Substitutions in a minibinder against a Bacillaceae RNase H domain protein

The site on this RNase H type-1 domain-containing protein from Bacillaceae posed a problem of mixed chemistry. Aromatic and aliphatic side chains lay among acidic and polar groups, many of them in loops. A binder had to cover the nonpolar surface without stripping water from polar groups and leaving them unpaired.

Target sequence: MKIRLEILYKPKQGTNQYELSTDFLPIQEALLLSEDIEKTGRATKINYIDETDTTWLKKHLQKYIKSLKEEPHNILVYFDGGYNEEKRMAGVGVAVYFEQNNKYYRLRKNQSLDQLTSNNEAEFAALWLAINELEGLGVHHLPITIKGDSLVVINQAKGEWPCYEEEHTRWLDRIDEKISALGLTVSYESINRAENKEADSLASQALSETNIDATSEVKKY

Starting sequence of the 66-residue minibinder: DEADEKLKAALLKELKALMEKYKDVSPAVKHVVEFIEKEGAKDASNVLEAIDFLRNLVAYERAKAQ

This is the structural model for those sequences.
């Protein structure tokens, strides 16, 4: 979310006031700039206006930015699904990186599933698991990044490639409905397999009946 | 995945031939072909996925048109 300032500015000399405005700035920069301008003693009024033309009280904007840091944010998701045709079993794996209270976290979860029929269906189920884990973390109304190594699944989820199989369409519809209900804006990225090893390992471990569901603090890099 | 660069190159040659053969079958196929030409594929596994997806999409589009 970005904020522009509207400022009524009265120079020390003269009787005129001037209306000044800024470009849209990140909230932290807008607040710092407004405080700097207030220190002049020359701003008779400052309005804080977001990109939807909503006016904010300064104290409410400060409370809002504090709550953003206290809630999970800067969300990065990796997912992978794998299907064992002989066992008729899928393994799905998810890794979620996020920030909260100035700390960095990694959630890792996997699941084995029966009743799936293909590798692509396992990939959709992994994506569904990821969205459910975001819901469980209390993630909402944020831009998020979701990375996977299936070219087909990623491009179908982006809406760039047609999804014509009824099973896969039903998975996508469920996923899209949940994303919309959570108010999420998703950027899907196709990555190579070497960059998705953690999610791949989680999916493989699920097929070997090793269950993982853990959140831990990690370092930023 | 440790896909050989030689394997990726051979698969890319097959993918390009497939795209040229079928690019005008339907608007959906044409869009996917143009997408692949612009964005490319990350590794040999992605190229195989694109080949398989494109063949199946062509079959679907032909069946739908009939």
């Amino acid at each position: 979310m970005k904020i522009r300032l509207e400022i009524l500015y009265k120079p020390k000399q003269g009787t005129n006031q001037y209306e000044l405005s800024t470009d849209f700035l990140p909230i932290q920069e807008a607040l710092l700039l407004s405080e700097d301008i207030e220190k002049t003693g020359r701003a008779t009024k400052i309005n804080y206006i977001d990109e939807t033309d909503t006016t904010w009280l300064k104290k409410h904007l400060q409370k809002y930015i504090k709550s953003l840091k206290e809630e999970p944010h800067n969300i990065l998701v990796y997912f992978d699904g794998g299907y064992n045709e002989e066992k008729r079993m899928a393994g799905v794996g998810v890794a979620v990186y996020f920030e909260q209270n100035n700390k960095y976290y990694r959630l890792r979860k996997n699941q084995s599933l029966d009743q799936l029929t293909s590798n692509n269906e396992a990939e959709f189920a992994a994506l569904w698991l990821a969205i459910n884990e975001l819901e469980g973390l209390g993630v909402h109304h944020l831009p998020i990044t979701i990375k996977g190594d299936s070219l087909v699944v990623i491009n179908q989820a982006k809406g760039e490639w047609p999804c014509y199989e009824e099973e896969h369409t039903r998975w996508l519809d469920r996923i899209d409905e949940k994303i919309s209900a959570l108010g999420l804006t998703v950027s899907y990225e196709s990555i190579n397999r070497a960059e998705n090893k953690e999610a791949d390992s989680l999916a493989s471990q699920a097929l070997s009946e090793t269950n993982i569901d853990a959140t831990s603090e990690v370092k930023k890099y | 995945d440790e896909a050989d660069e030689k394997l990726k190159a051979a698969l890319l040659k097959e993918l390009k031939a497939l795209m040229e053969k079928y690019k005008d079958v339907s608007p959906a196929v044409k869009h996917v072909v143009e997408f692949i030409e612009k964005e490319g594929a990350k590794d040999a596994s992605n190229v195989l996925e694109a080949i398989d997806f494109l063949r199946n999409l062509v079959a679907y589009e032909r069946a739908k048109a009939q």

All structures and binding outcomes here were computed predictions, not measurements.

In the starting model, binder helix 2 laid H31, V32, F35 and I36 against target E160, W161 and P162. Binder loop residues K42 and D43 met target N192 and R193, and helix 3 ran from target D149 across to Y164. Each variant was made from, and compared with, the best design up to that point, called the parent sequence.

For the I36M/A50W/L57F variant, predicted binding was far worse. In the parent, binder I36 rested on target W161, A50 grazed target L151 and W161, and L57 lay against target P162 and Y164. The variant could not be placed reliably on the target. A tryptophan in place of a methyl group may have crowded the interface, but its effect could not be separated from the other two. The parent was kept.

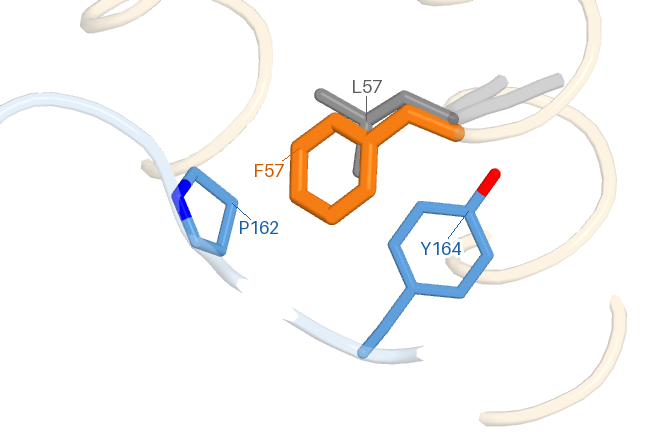
Binder substitution L57F, with the old side chain in gray, the new one in orange, and target P162 and Y164 in blue. Each close-up shows one of several predicted models, with close polar atoms joined by dashes; the description keeps to bonds found in a majority of the models.

The A28V/Y60H variant was assessed next, and its modelled binding was stronger than the parent's. On helix 2, valine settled against target P162, which alanine had only brushed. On helix 3, histidine preserved the contact with target Y164, and neighboring binder E61 gained a hydrogen bond to that tyrosine. Binder D43 also reached target N192, while F53 lost target Y164 and L57 lost target P162. Either better coverage of the proline or a smaller ring beside the tyrosine could have helped. Both substitutions were carried forward.

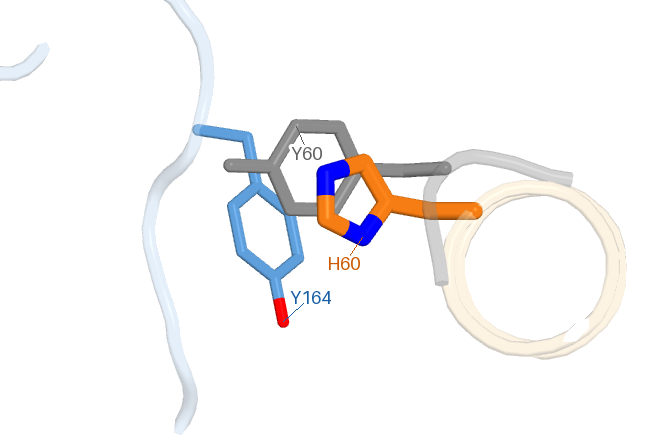
Binder substitution Y60H beside target Y164.

In silico, the L57V variant's affinity declined sharply. This helix 3 position still touched target Y164, but contacts shifted on helix 2: H31 lost a hydrogen bond to target E160, F35 exchanged target E160 for L151, and I36 left target W161. The shorter, beta-branched valine may have altered how the two helices sat on the site. Leucine was retained.

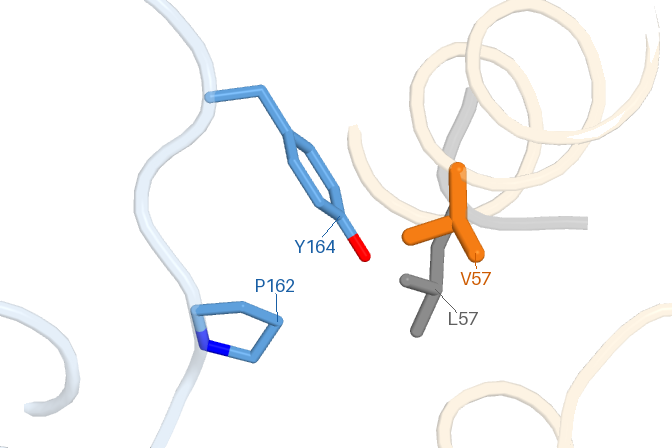
Binder substitution L57V with target P162 and Y164.

F35H was evaluated for its effect on binding, and the prediction was favorable. The phenylalanine on helix 2 had lain against target N155, E160 and W161. Histidine kept the latter two contacts and added a hydrogen bond to W161. A ring that can both pack and hydrogen-bond probably suited this partly polar surface better than a hydrocarbon ring. H35 joined the parent sequence.

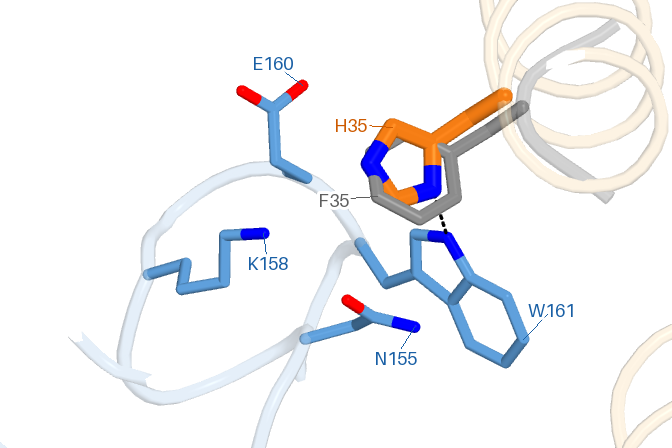
Binder substitution F35H among target N155, K158, E160 and W161.

The N46Q variant was expected to bind far less avidly than the parent. Early in helix 3, asparagine had hydrogen-bonded to the backbone of target D149. Glutamine, one methylene longer, stayed on target L151 but bonded instead to target S190 and the I191 backbone. Binder H31 and E61 lost hydrogen bonds to target E160 and Y164, respectively, suggesting that the new local bonds came at a cost across the interface. The parent was unchanged.

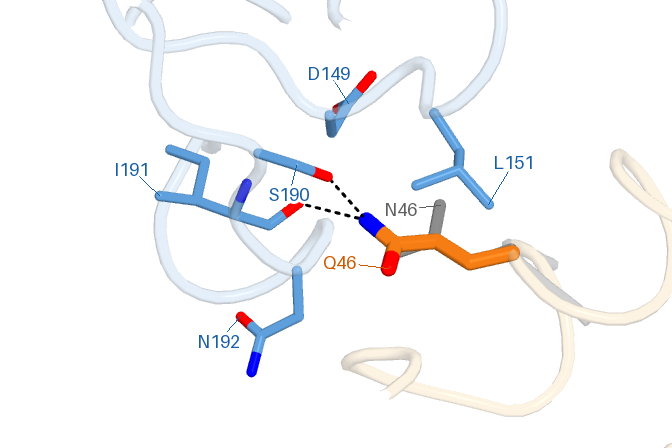
Binder substitution N46Q with target D149, L151, S190, I191 and N192.

In the D43Q variant, the computed association was much weaker. The loop aspartate had hydrogen-bonded to the backbone of target R193, and with glutamine no dependable binding arrangement emerged. A short carboxylate is a good acceptor for a backbone amide, so the added length, the lost charge or both may have mattered. Aspartate stayed.

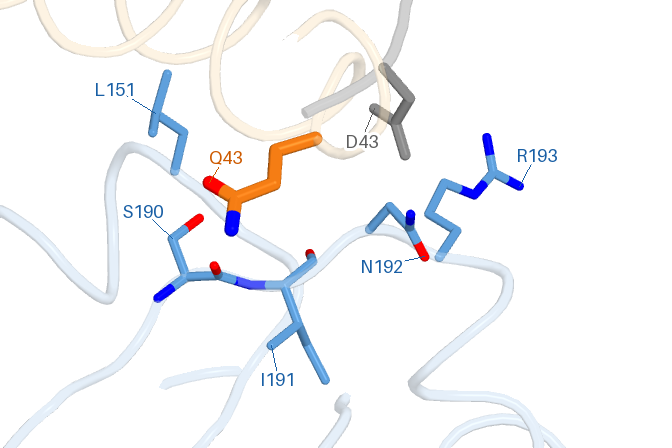
Binder substitution D43Q, overlaid on the parent's pose, near target L151 and S190 through R193.

For the H35Y/D43Q/E49L variant, the interface was predicted to bind far worse. Its placement was too uncertain to assign contacts. In the parent, E49 on helix 3 had hydrogen-bonded to target S150 and the L151 backbone, which a leucine side chain cannot do. The binder's partners for target W161 and R193, H35 and D43, were replaced too. Since D43Q alone had been very damaging, the cost of the others remained unknown. None was kept.

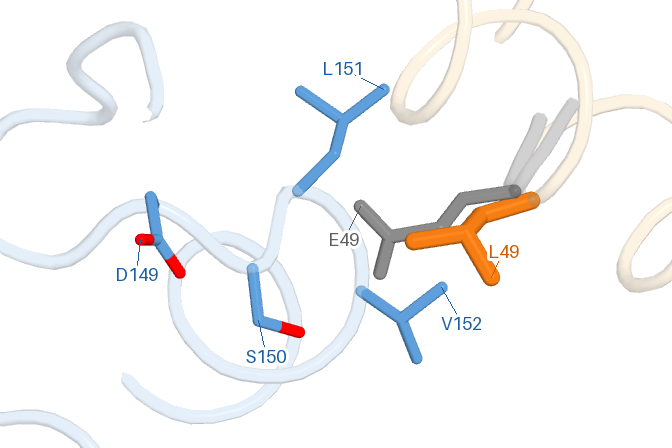
Binder substitution E49L, overlaid on the parent's pose, with target D149, S150, L151 and V152.

When H31N/H35K/E49V was assessed, its modelled binding was far weaker than the parent's. Binder N31 only skimmed target E160, where histidine had bonded to both backbone and side chain. K35 lost target W161, and V49 touched target L151 without glutamate's hydrogen bonds. Binder D43 and N46 also lost their bonds to the target backbone. Binder E39 gained a salt bridge with target K158 but came near the like charge of target E160, apparently a poor exchange for so many hydrogen bonds. The variant was set aside.

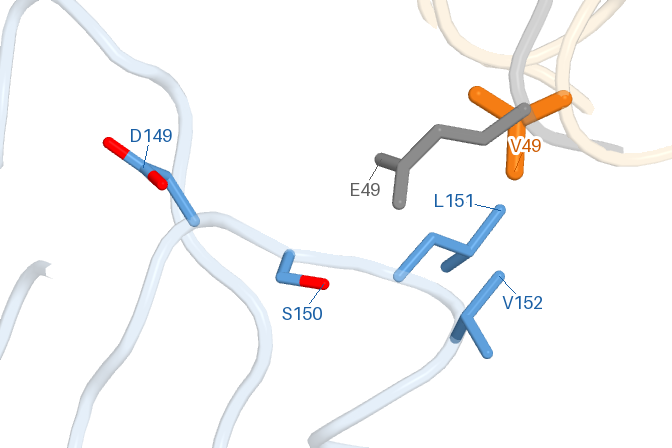
Binder substitution E49V beside target D149 through V152.

In silico, the affinity of D43N/E49I fell far below the parent's, and the complex had no trustworthy geometry. The substitutions removed the binder carboxylates that had engaged target R193, S150 and L151. Asparagine keeps roughly the shape of aspartate without its charge, whereas isoleucine offers no polar group, and either loss could have been responsible. Both acids were retained.

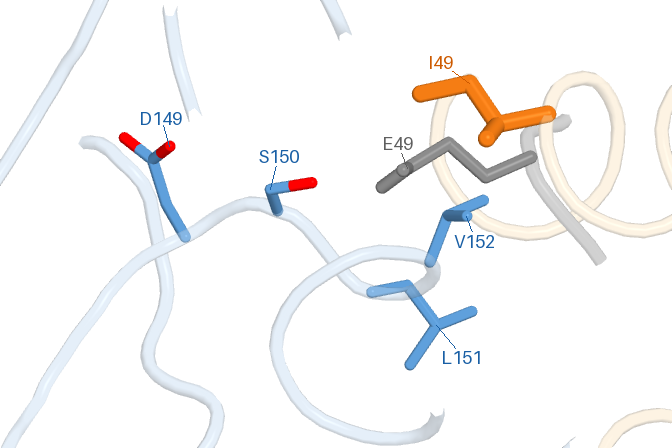
Binder substitution E49I with target D149 through V152.

I36V was evaluated, and the predicted effect on binding was unfavorable. Valine still touched target W161 from helix 2, but binder H31, D43 and E61 lost hydrogen bonds to target E160, R193 and Y164, respectively. Isoleucine's extra carbon may have helped seat the helix so that those bonds could form. The parent stood.

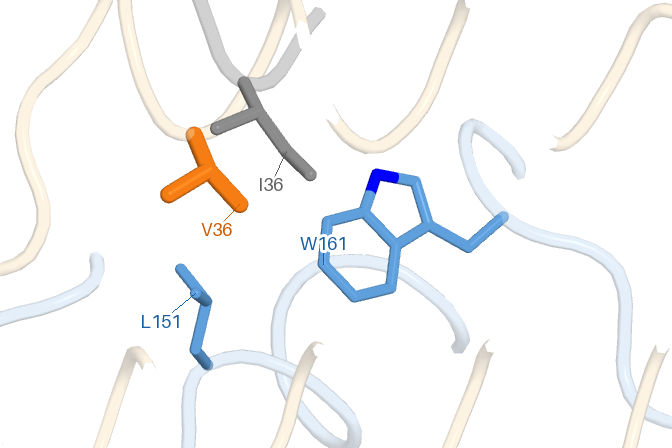
Binder substitution I36V near target L151 and W161.

The N46Q/H60Y variant was expected to bind much less avidly than the parent. Glutamine here kept the bond to the target D149 backbone while adding bonds to target S190 and the I191 backbone. Tyrosine, like histidine, lay on target Y164. As with N46Q alone, binder H31 and E61 lost hydrogen bonds to target E160 and Y164, so the decline could not be pinned on the tyrosine. Neither substitution was adopted.

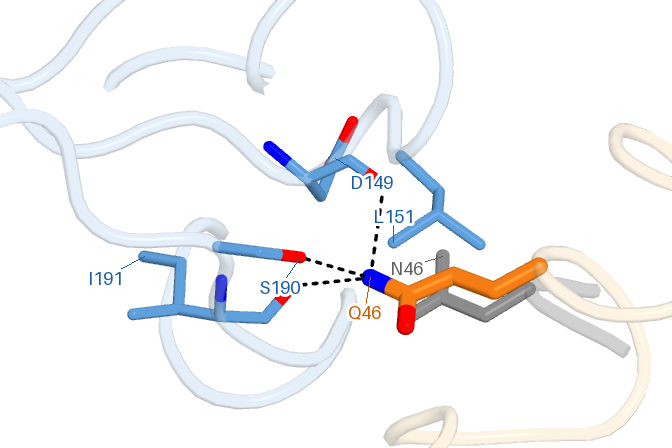
Binder substitution N46Q among target D149, L151, S190 and I191.

In the V28W variant, the computed association was about as strong as in the parent. The indole extended this position's contact from target P162 to W161 as well, and binder F53 and L57 regained target Y164 and P162, respectively. However, binder H31, D43 and N46 each lost a hydrogen bond to the target. The added packing seemed to offset the polar losses and no more, and the parent was kept.

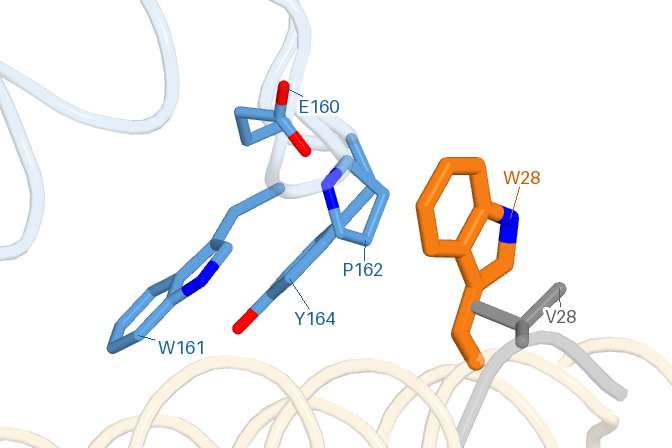
Binder substitution V28W with target E160, W161, P162 and Y164.

For H35F/H60Y, which restored two starting residues, predicted binding was far worse. Phenylalanine contacted target L151, N155 and W161 but could not make histidine's hydrogen bond to W161. Tyrosine stayed against target Y164, while binder E61 lost its bond there. This agreed with the earlier gain from F35H, although the share owed to position 60 was unresolved. Both histidines remained.

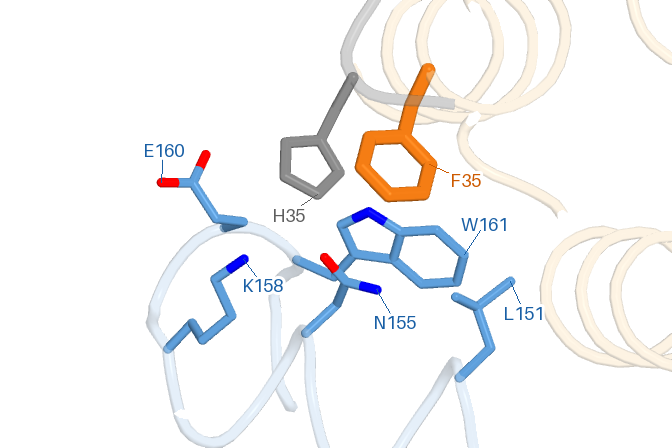
Binder substitution H35F among target L151, N155, K158, E160 and W161.

The D43L/E49D/H60N variant was assessed, and its modelled binding was much weaker than the parent's. Leucine traded the bond to the target R193 backbone for contact with target L151, and binder K42 left target N192. N60 still touched target Y164. D49 kept its charge but lost the bonds to target S150 and L151 and scarcely reached V152, suggesting that length mattered at this position. All three substitutions were dropped.

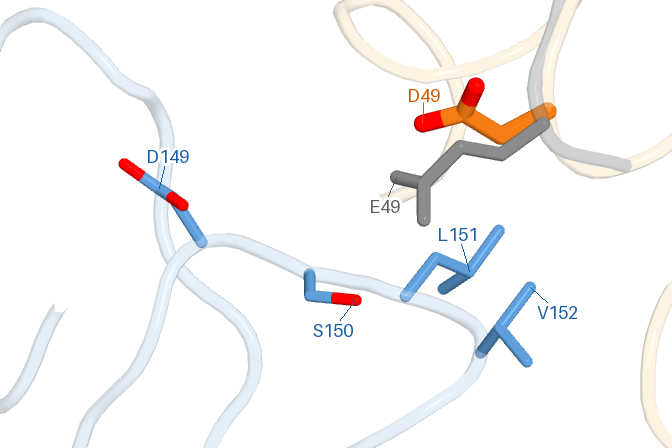
Binder substitution E49D beside target D149 through V152.

In silico, the K13P/V28K/N46Q variant's affinity improved over the parent's. Position 13, on helix 1, had no persistent target contact before or after, and K28 gave up valine's packing on target P162 for a glancing contact with Y164. Q46 kept target L151 and the D149 backbone bond and added one to the I191 backbone. Unlike the earlier glutamine variants, this one had no bond from Q46 to target S190 and lost nothing elsewhere. Proline, which tends to disrupt helices, or the lysine may have adjusted the binder to accommodate glutamine, but the contacts did not establish a cause. All three were carried forward.

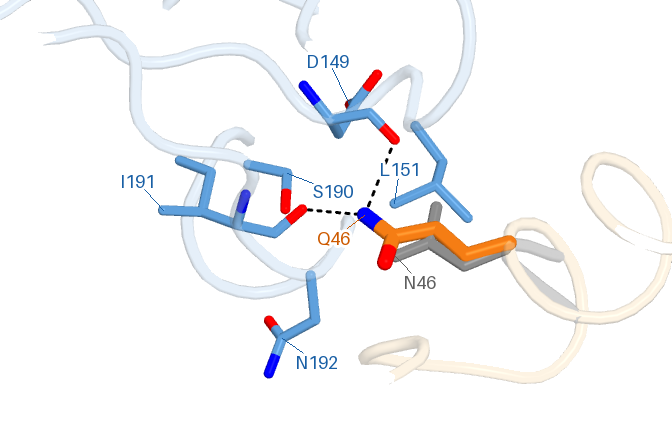
Binder substitution N46Q near target D149, L151, S190, I191 and N192.

F53L was evaluated for its effect on binding, and the prediction was strongly unfavorable. From helix 3, phenylalanine had spanned target V152, W161 and P162. Leucine reached only the first two, while binder K42 gained a contact with target S190. The broad aromatic ring probably covered this nonpolar patch more completely, and it was retained.

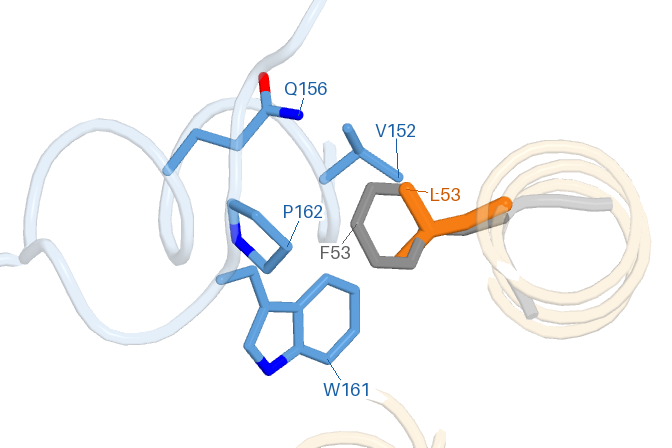
Binder substitution F53L with target V152, Q156, W161 and P162.

The best design overall carried K13P/V28K/F35H/N46Q/Y60H. It was predicted to bind far better than the starting design, with a confidently modelled interface.

Final sequence: DEADEKLKAALLPELKALMEKYKDVSPKVKHVVEHIEKEGAKDASQVLEAIDFLRNLVAHERAKAQ

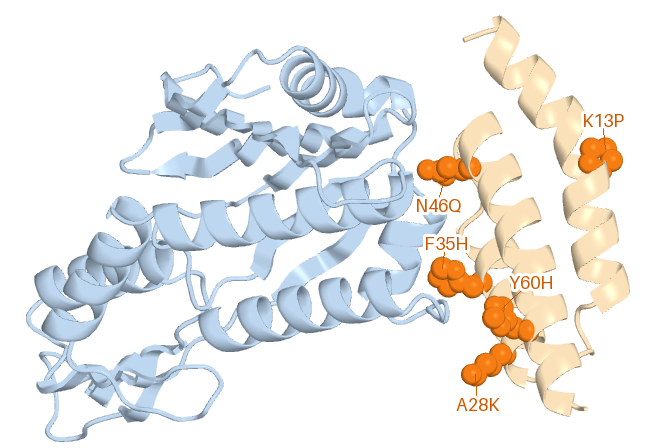
The final complex, with the target in pale blue, the binder in pale orange, and side chains that differ from the start as orange spheres.

For this target, the predictions favored a nonpolar center surrounded by well-placed hydrogen bonds. Binder V32, I36 and F53 covered target W161, with isoleucine preferred to valine at 36 and phenylalanine to leucine at 53. Histidines at binder positions 31 and 35 supplied hydrogen bonds to target E160 and W161, and F35H was the only gain traced to a single substitution. Around target Y164, the favored binder arrangement was leucine at 57, histidine at 60 and a hydrogen-bonding glutamate at 61.

Along the target's exposed backbone, the predictions favored a short aspartate at binder position 43 and a longer glutamate at 49, though 49 was never changed alone. Position 46 carried an amide, with glutamine favored only alongside K13P/V28K, while position 28 accepted quite different side chains. The models argued against removing those carboxylates, trimming the hydrophobic residues at 36, 53 or 57, and adding local contacts at the expense of hydrogen bonds elsewhere in the interface.